Interviewer: The target is the surface-adhesin protein E-like domain-containing protein from Nitrosomonadales, with this sequence: MKKLLLILILALMNTNAIAEWTAVKWDHEDGGLTLYVDHATIRKENNRVKMLSLTDFEVIEKNETDLFSSRTQNEFDCEGKKMRQLYYALYSGSMGKGKMEHSNSEHLKWMPVKSGSMEEAMWTIACGKKA

The starting minibinder is: MGKMKAEIIEEDDEVTVKVTDDDKDDPIDLTIKVPKDKANSPHGQQLLNFAEAVYKKVEKGEINKKELKRWVRRLKHLGKLVDKL

Predicted structure:
């Protein structure tokens, strides 16, 4: 099977057909954010991995009309245990729905993945490590 | 009617997010300081991404007072989350 065909399929899924969000558990309950990843977006090239994630923001007030969520594409350095944000888009609904309020595709700086952190949970999934 | 302002000020050891509206009847005065080590976390990045969105909408005049108050509440909440880390 050709690798180019698999890359093309993942690229087509990234044009927003339908994402499959899987909730991620990690060691600390933060109480305000729920992290999801889309396993079908994992793209490995040697020591570097890209993956889409979604952050759903906890509802602060029951009658709040603007819900928020954020889609991010992150890149992981599996050997160096580092990550960086490549892209984010902020939405006015839960689960990446509603109006895209803002987006930015400027790559952020690499940051270390701390033990016991949300970024470690993401890095573990992206790099195929055991939780 | 007051004037809305938003600022994101990056310094060597911290990032400051400031959102104000000087409307005497319904003022807004939010300041969040994020140490760089906390800004280098996913929660810190979410806070700063949200702050960037607020900054841009205020700069473009694309946000009304009701929306700004909701976004400020979200910023306050994110600031508290980052402080716990």
């Amino acid at each position: 099977m050709k690798k180019l065909l698999l890359i093309l399929i993942l690229a087509l899924m990234n044009t927003n057909a339908i994402a499959e969000w899987t909730a991620v558990k990690w060691d600390h309950e933060d109480g305000g954010l729920t992290l999801y990843v889309d396993h079908a977006t994992i793209r490995k090239e040697n020591n570097r991995v890209k993956m889409l994630s979604l952050t759903d923001f906890e509802v602060i007030e029951k009658n709040e009309t603007d819900l928020f969520s954020s889609r991010t594409q992150n890149e992981f350095d599996c050997e160096g245990k580092k990550m960086r944000q490549l892209y984010y888009a902020l939405y006015s609904g839960s689960m990446g729905k509603g109006k895209m309020e803002h987006s930015n595709s400027e790559h952020l700086k690499w940051m270390p993945v701390k033990s016991g952190s949300m970024e470690e949970a993401m890095w573990t999934i992206a790099c195929g490590k055991k939780a | 009617m007051g004037k809305m302002k938003a600022e994101i000020i990056e310094e060597d050891d911290e990032v400051t997010v400031k959102v104000t509206d000087d409307d005497k009847d319904d003022p807004i005065d939010l300041t969040i300081k994020v140490p760089k080590d906390k800004a280098n976390s996913p929660h810190g990045q979410q806070l700063l991404n949200f702050a960037e969105a607020v900054y841009k909408k205020v700069e473009k005049g694309e946000i009304n007072k009701k929306e700004l108050k909701r976004w400020v509440r979200r910023l306050k909440h994110l600031g508290k989350l980052v402080d716990k880390l």

Designer: All structures and binding outcomes here are computed, not measured.

Interviewer: What happens with threonine in place of the binder's Glu52?

Designer: Glu52, in helix 1, hydrogen-bonds to the target's Tyr88, His102 and Asn104. Predicted affinity decreases, so the change is dropped. Threonine only grazes His102, and its short, branched side chain may also suit a helix poorly.

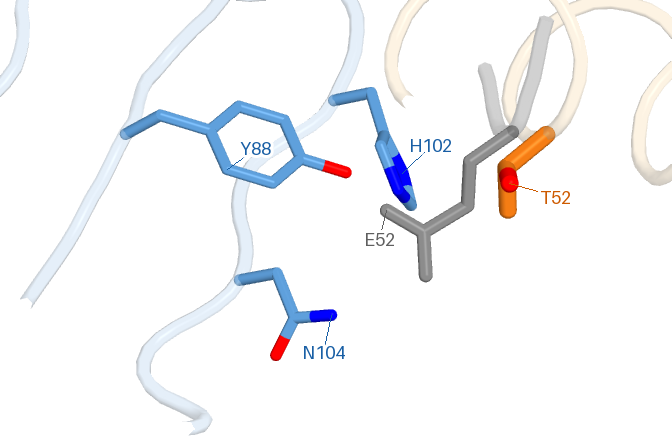
Threonine in place of Glu52 near target Tyr88, His102 and Asn104, with the old side chain gray, the new one orange and target residues blue. In every panel, a dashed line is a polar contact in that particular model; the text follows the consensus of the predictions, so the two can differ.

Interviewer: And leucine in place of Phe50?

Designer: This helix 1 ring rests against the target's Phe57, Phe68 and Leu90. The mutant is predicted to bind more tightly and becomes the parent sequence. Leucine keeps Phe68 and Leu90, while binder Arg74 gains salt bridges to target Asp66 and Glu101, though other bridges are lost. A smaller hydrophobic group may let the helices settle better.

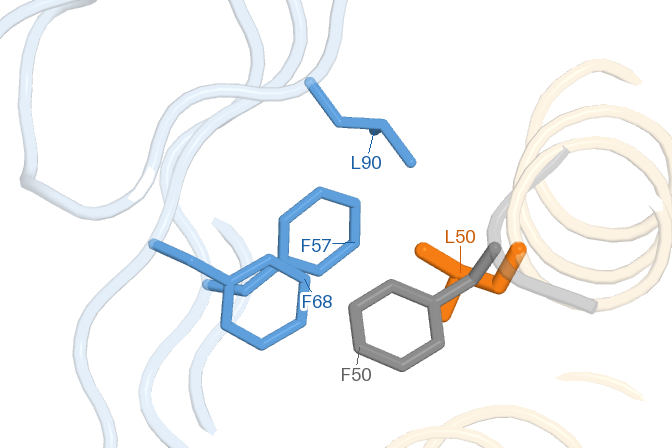
Leucine in place of Phe50, beside target Phe57, Phe68 and Leu90.

Interviewer: What about tryptophan in place of Asn40, serine in place of Gln45 and lysine in place of Trp71?

Designer: Asn40, in a loop, touches target Met111; Gln45, in helix 1, meets target Leu108; and Trp71, in helix 2, lies against target Leu90 and Glu101. Predicted binding is weaker, so none is kept. Trp40 adds target Glu119, Ser45 has no lasting partner, and Lys71 bridges to Glu101 but leaves Leu90. Lost packing may be responsible, though no change can be singled out.

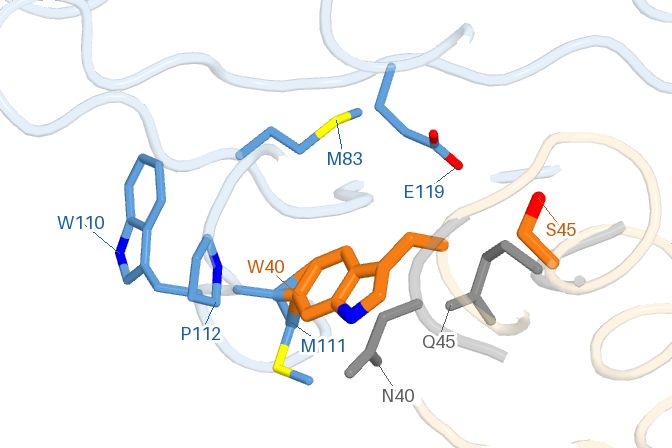
Tryptophan in place of Asn40 and serine in place of Gln45 near target Met111 and Glu119, with the old binder overlaid on the new pose.

Interviewer: And glutamine in place of His43, phenylalanine in place of His77 and serine in place of Leu78?

Designer: His43, in helix 1, touches target Trp26, Leu33 and Met118. In helix 2, His77 meets target Val59 and the Gly31 backbone, and Leu78 touches target Phe57. Together the changes are predicted to boost binding, and all enter the parent sequence. Gln43 keeps only Met118, Ser78 loses steady contact, and Phe77 covers target Gly32, Phe57 and Val59. This mutant cannot tell us which matters.

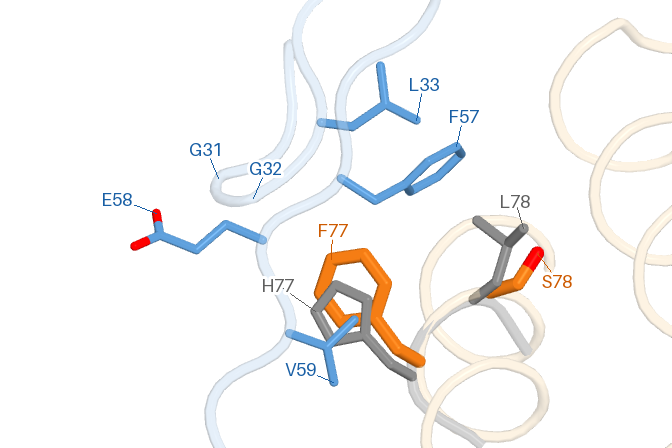
Phenylalanine in place of His77 and serine in place of Leu78, near target Gly32, Phe57 and Val59.

Interviewer: What if histidine returns in place of Phe77?

Designer: That removes the phenyl ring from target Gly32, Phe57 and Val59. Predicted affinity is about the same, and Phe77 stays. Histidine retains just Val59, so phenylalanine's broader contact probably does not explain the previous gain by itself.

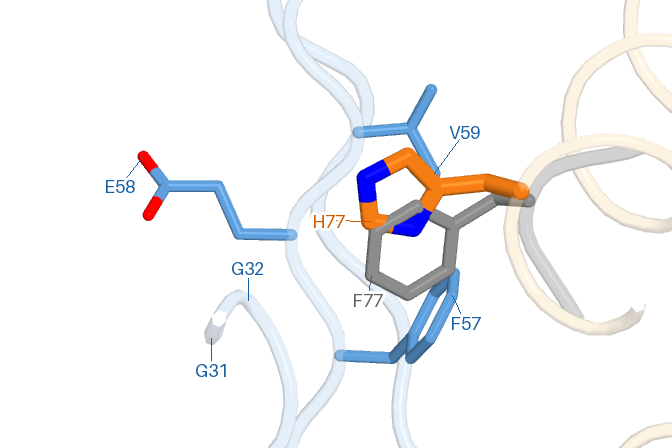
Histidine in place of Phe77, beside target Gly32, Phe57 and Val59.

Interviewer: How does isoleucine fare in place of Arg73?

Designer: Arg73, in helix 2, forms salt bridges with target Glu61 and Glu64. Predicted binding holds level, leaving the parent sequence as it is. Isoleucine still touches Glu61 but has no charge, suggesting these bridges add little.

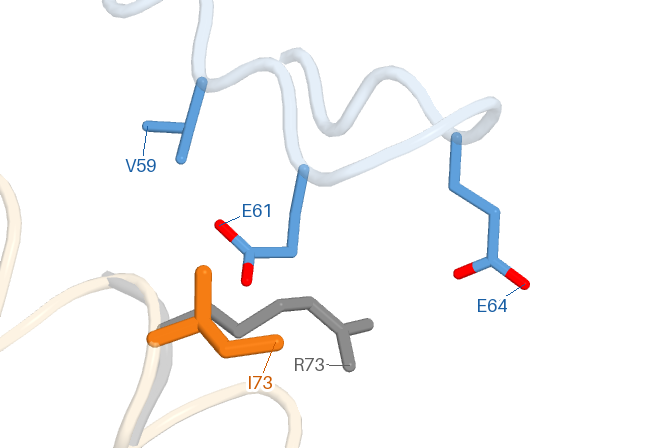
Isoleucine in place of Arg73, near target Glu61 and Glu64.

Interviewer: And leucine in place of Gln46?

Designer: Gln46, in helix 1, leans on target Phe57 and hydrogen-bonds to target Ser70. Predicted affinity hardly moves, so glutamine remains. Leucine keeps Phe57 without the hydrogen bond, which seems dispensable.

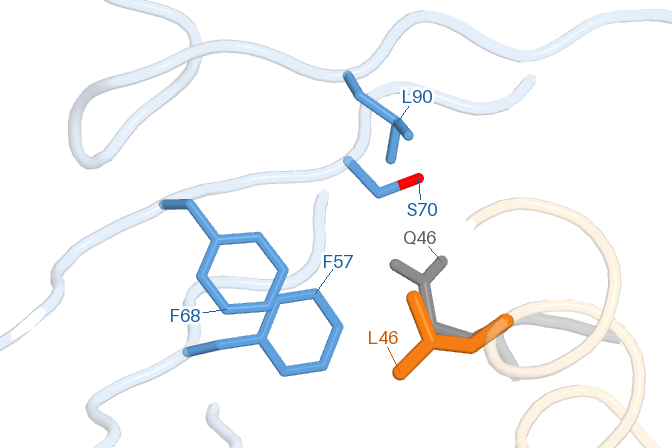
Leucine in place of Gln46, beside target Phe57 and Ser70.

Interviewer: What about methionine in place of Gln46?

Designer: The same contacts with target Phe57 and Ser70 are at stake. This mutant is predicted to bind about as tightly and is set aside. Methionine touches both, plus target Thr55 and Phe68, but contacts shift elsewhere, perhaps offsetting the extra packing.

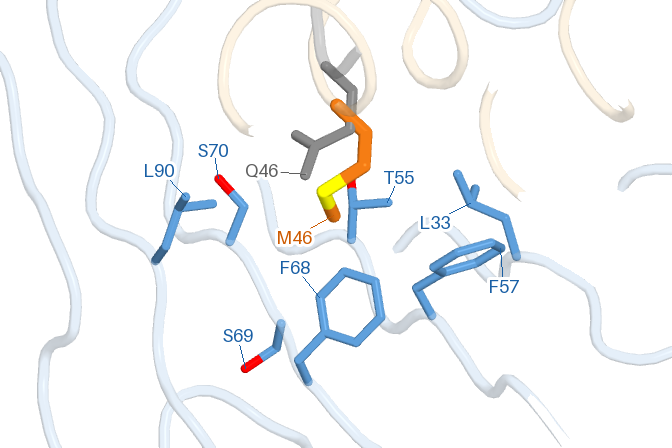
Methionine in place of Gln46, among target Thr55, Phe57, Phe68 and Ser70.

Interviewer: Next door, what does leucine do in place of Gln45?

Designer: Gln45 rests on target Leu108. Predicted binding is essentially unchanged, and the parent sequence stands. Leucine meets target Gln85 instead, apparently an even trade.

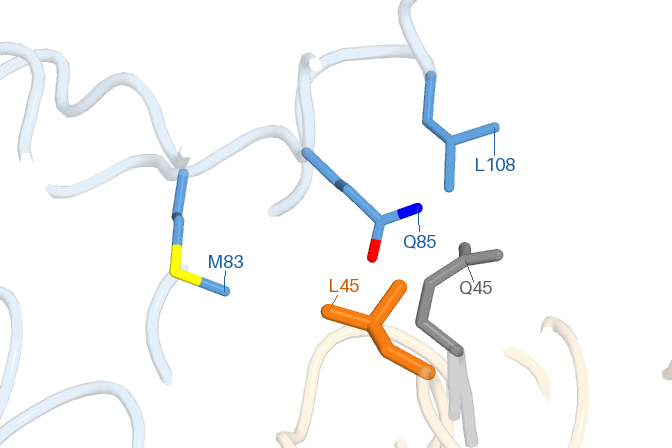
Leucine in place of Gln45, near target Gln85 and Leu108.

Interviewer: And threonine in place of Ser41?

Designer: This loop serine just brushes target Met111. There is no appreciable shift in predicted affinity, so serine stays. Threonine only skims target Met111, Lys114 and Glu119, probably too lightly to matter.

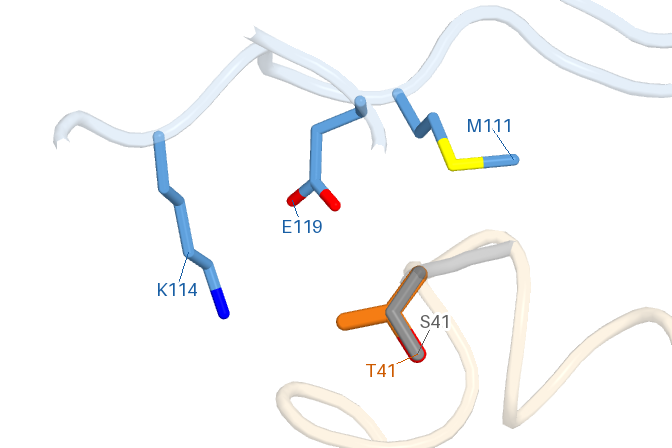
Threonine in place of Ser41, near target Met111, Lys114 and Glu119.

Interviewer: What comes of tyrosine in place of Arg74?

Designer: From helix 2, Arg74 bridges to target Asp66 and Glu101 and lies against target Phe68. Predicted affinity decreases sharply, and arginine is retained. Tyrosine touches Asp66 and Phe68 but cannot form salt bridges. Binder Arg73 and Lys57 pair with the two acids instead, yet the positive charge seems to matter specifically at position 74.

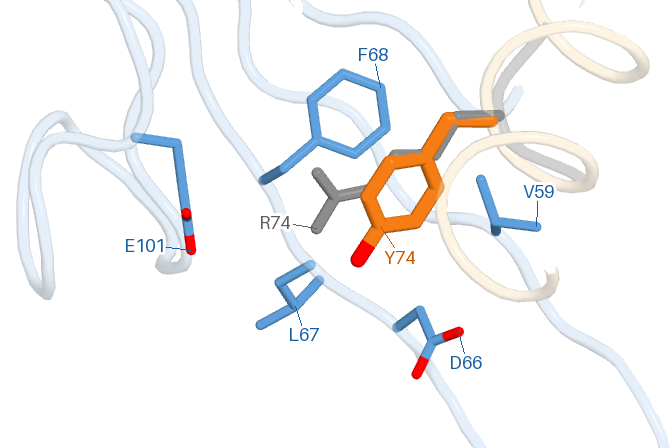
Tyrosine in place of Arg74, beside target Asp66, Phe68 and Glu101.

Interviewer: How about methionine in place of Glu52?

Designer: In this parent sequence, Glu52 hydrogen-bonds to target Tyr88 and Asn104. Predicted binding is comparable, so glutamate stays. Methionine merely grazes those residues and target His102. Threonine's earlier cost may therefore reflect its shape more than the missing hydrogen bonds, although the parent sequence differs.

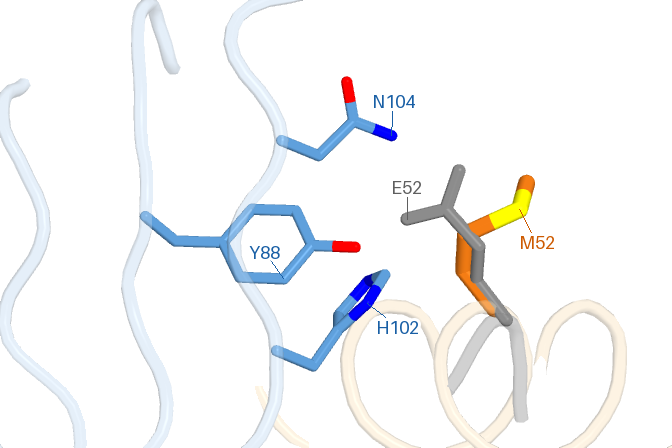
Methionine in place of Glu52, near target Tyr88, His102 and Asn104.

Interviewer: And glutamate in place of Gln46?

Designer: Glutamine contacts target Phe57 and hydrogen-bonds to target Ser70. Predicted affinity stays level, and the change is not adopted. Glutamate, nearly identical in shape, preserves both interactions, and its charge appears tolerated.

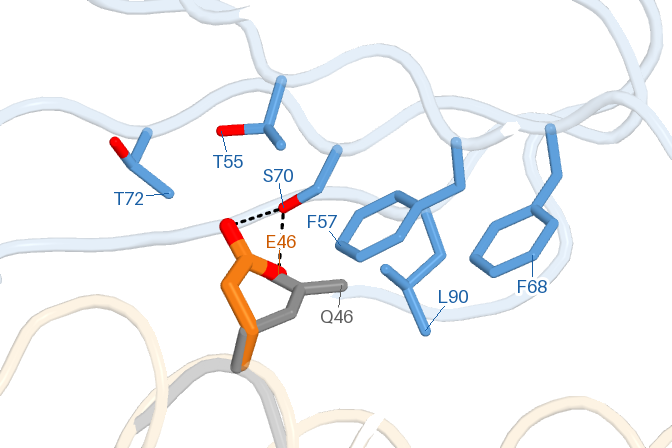
Glutamate in place of Gln46, beside target Phe57 and Ser70.

Interviewer: What does methionine do in place of Asn49?

Designer: Asn49, in helix 1, hydrogen-bonds to target Gln85 and sits against target Tyr88, with which it shares a backbone hydrogen bond. The mutant is predicted to bind far more weakly and is discarded. Methionine touches target Tyr88 and Leu90, but both bonds vanish. The compact amide probably positions the helix in a way that hydrophobic contact cannot.

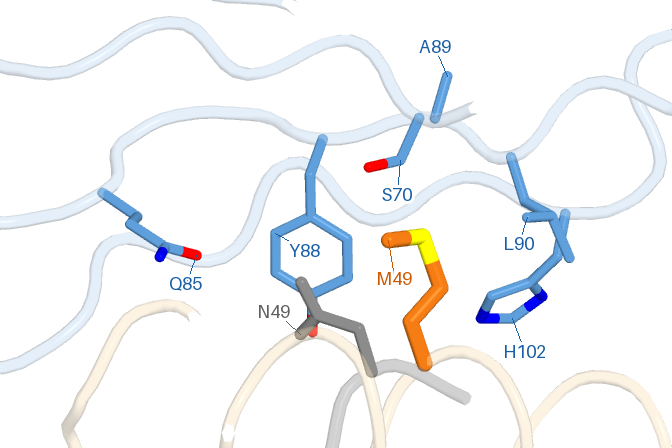
Methionine in place of Asn49, among target Gln85, Tyr88 and Leu90.

Interviewer: And arginine in place of Glu52?

Designer: That reverses the charge of the residue bonded to target Tyr88 and Asn104. Predicted binding is much the same, so the parent sequence holds. Arginine rests against target His102 instead. The position seems to accept long, helix-friendly side chains regardless of charge.

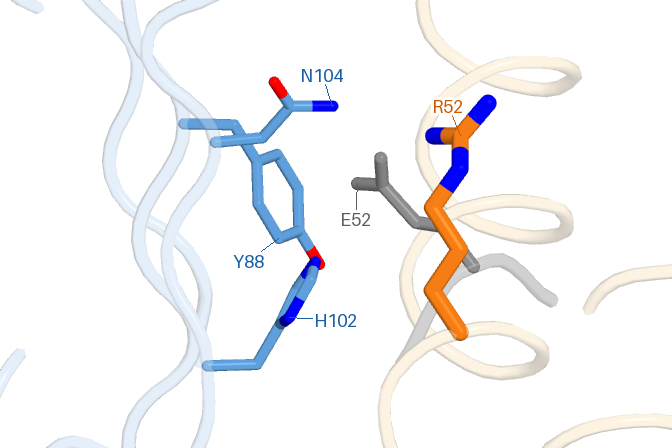
Arginine in place of Glu52, near target Tyr88, His102 and Asn104.

Interviewer: What about tyrosine in place of Pro42?

Designer: Pro42, early in helix 1, touches target Met111, Met118, Glu119 and Met122. Predicted affinity increases, and tyrosine joins the parent sequence. On the target, it gives up Met111, adds Leu35 and Met83, hydrogen-bonds to Ser53, Thr55 and Thr72, and makes a backbone hydrogen bond with Glu119. The ring likely fills a methionine-lined pocket while its hydroxyl reaches polar partners on the strands.

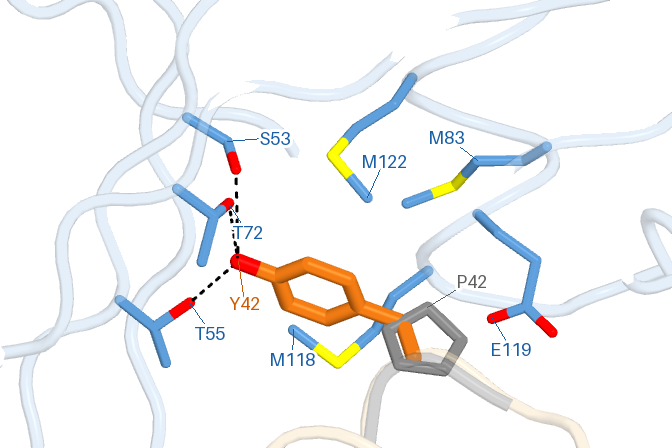
Tyrosine in place of Pro42, among target Ser53, Thr55, Thr72, Met83, Met118 and Met122.

Interviewer: With Tyr42 present, what does leucine do in place of Gln46?

Designer: Gln46 still touches target Phe57 and bonds to target Ser70. Predicted binding is again about equal, and glutamine stays. Leucine keeps only Phe57, so the hydrogen bond appears optional here too.

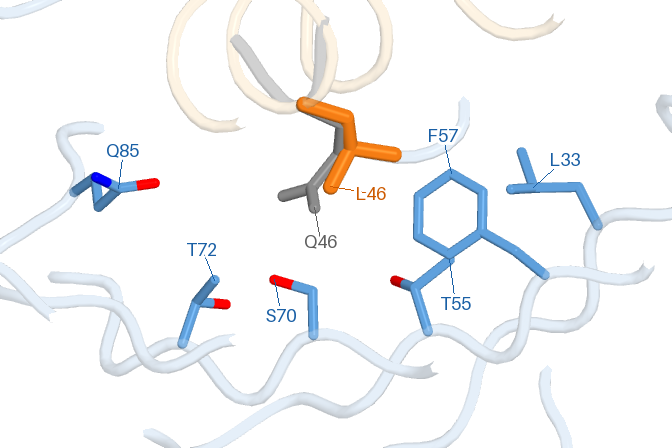
Leucine in place of Gln46, near target Thr55, Phe57 and Ser70.

Interviewer: Which design comes out best overall?

Designer: The one carrying Tyr42, Gln43, Leu50, Phe77 and Ser78. Its predicted binding is far stronger than the starting design's, with a confidently modelled interface. Its sequence is: MGKMKAEIIEEDDEVTVKVTDDDKDDPIDLTIKVPKDKANSYQGQQLLNLAEAVYKKVEKGEINKKELKRWVRRLKFSGKLVDKL

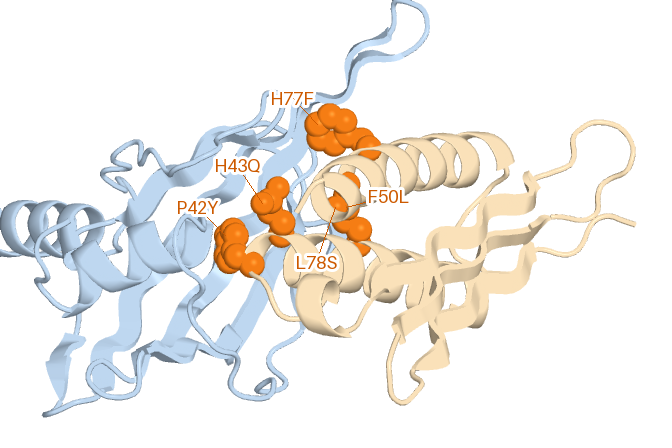
The final complex, with the target pale blue, the binder pale orange and side chains that differ from the start as orange spheres.

Interviewer: So what does this target want from a binder?

Designer: On helix 1, the predictions favor tyrosine at 42, offering a ring to the target's methionines and a hydroxyl to its serine and threonines. They favor asparagine at 49, bonded to target Gln85 and Tyr88, and leucine over phenylalanine at 50, against target Phe68 and Leu90. On helix 2, they favor arginine at 74, between target Asp66 and Glu101. Binder Gln43, Phe77 and Ser78 are supported only as a group.

Binder positions 41, 45, 46, 73 and 77 tolerate the single changes tried, and 52 accepts long side chains. The predictions argue most strongly against methionine at 49 and tyrosine at 74, both of which sacrifice polar interactions. They also disfavor threonine at 52 and the combination of Trp40, Ser45 and Lys71.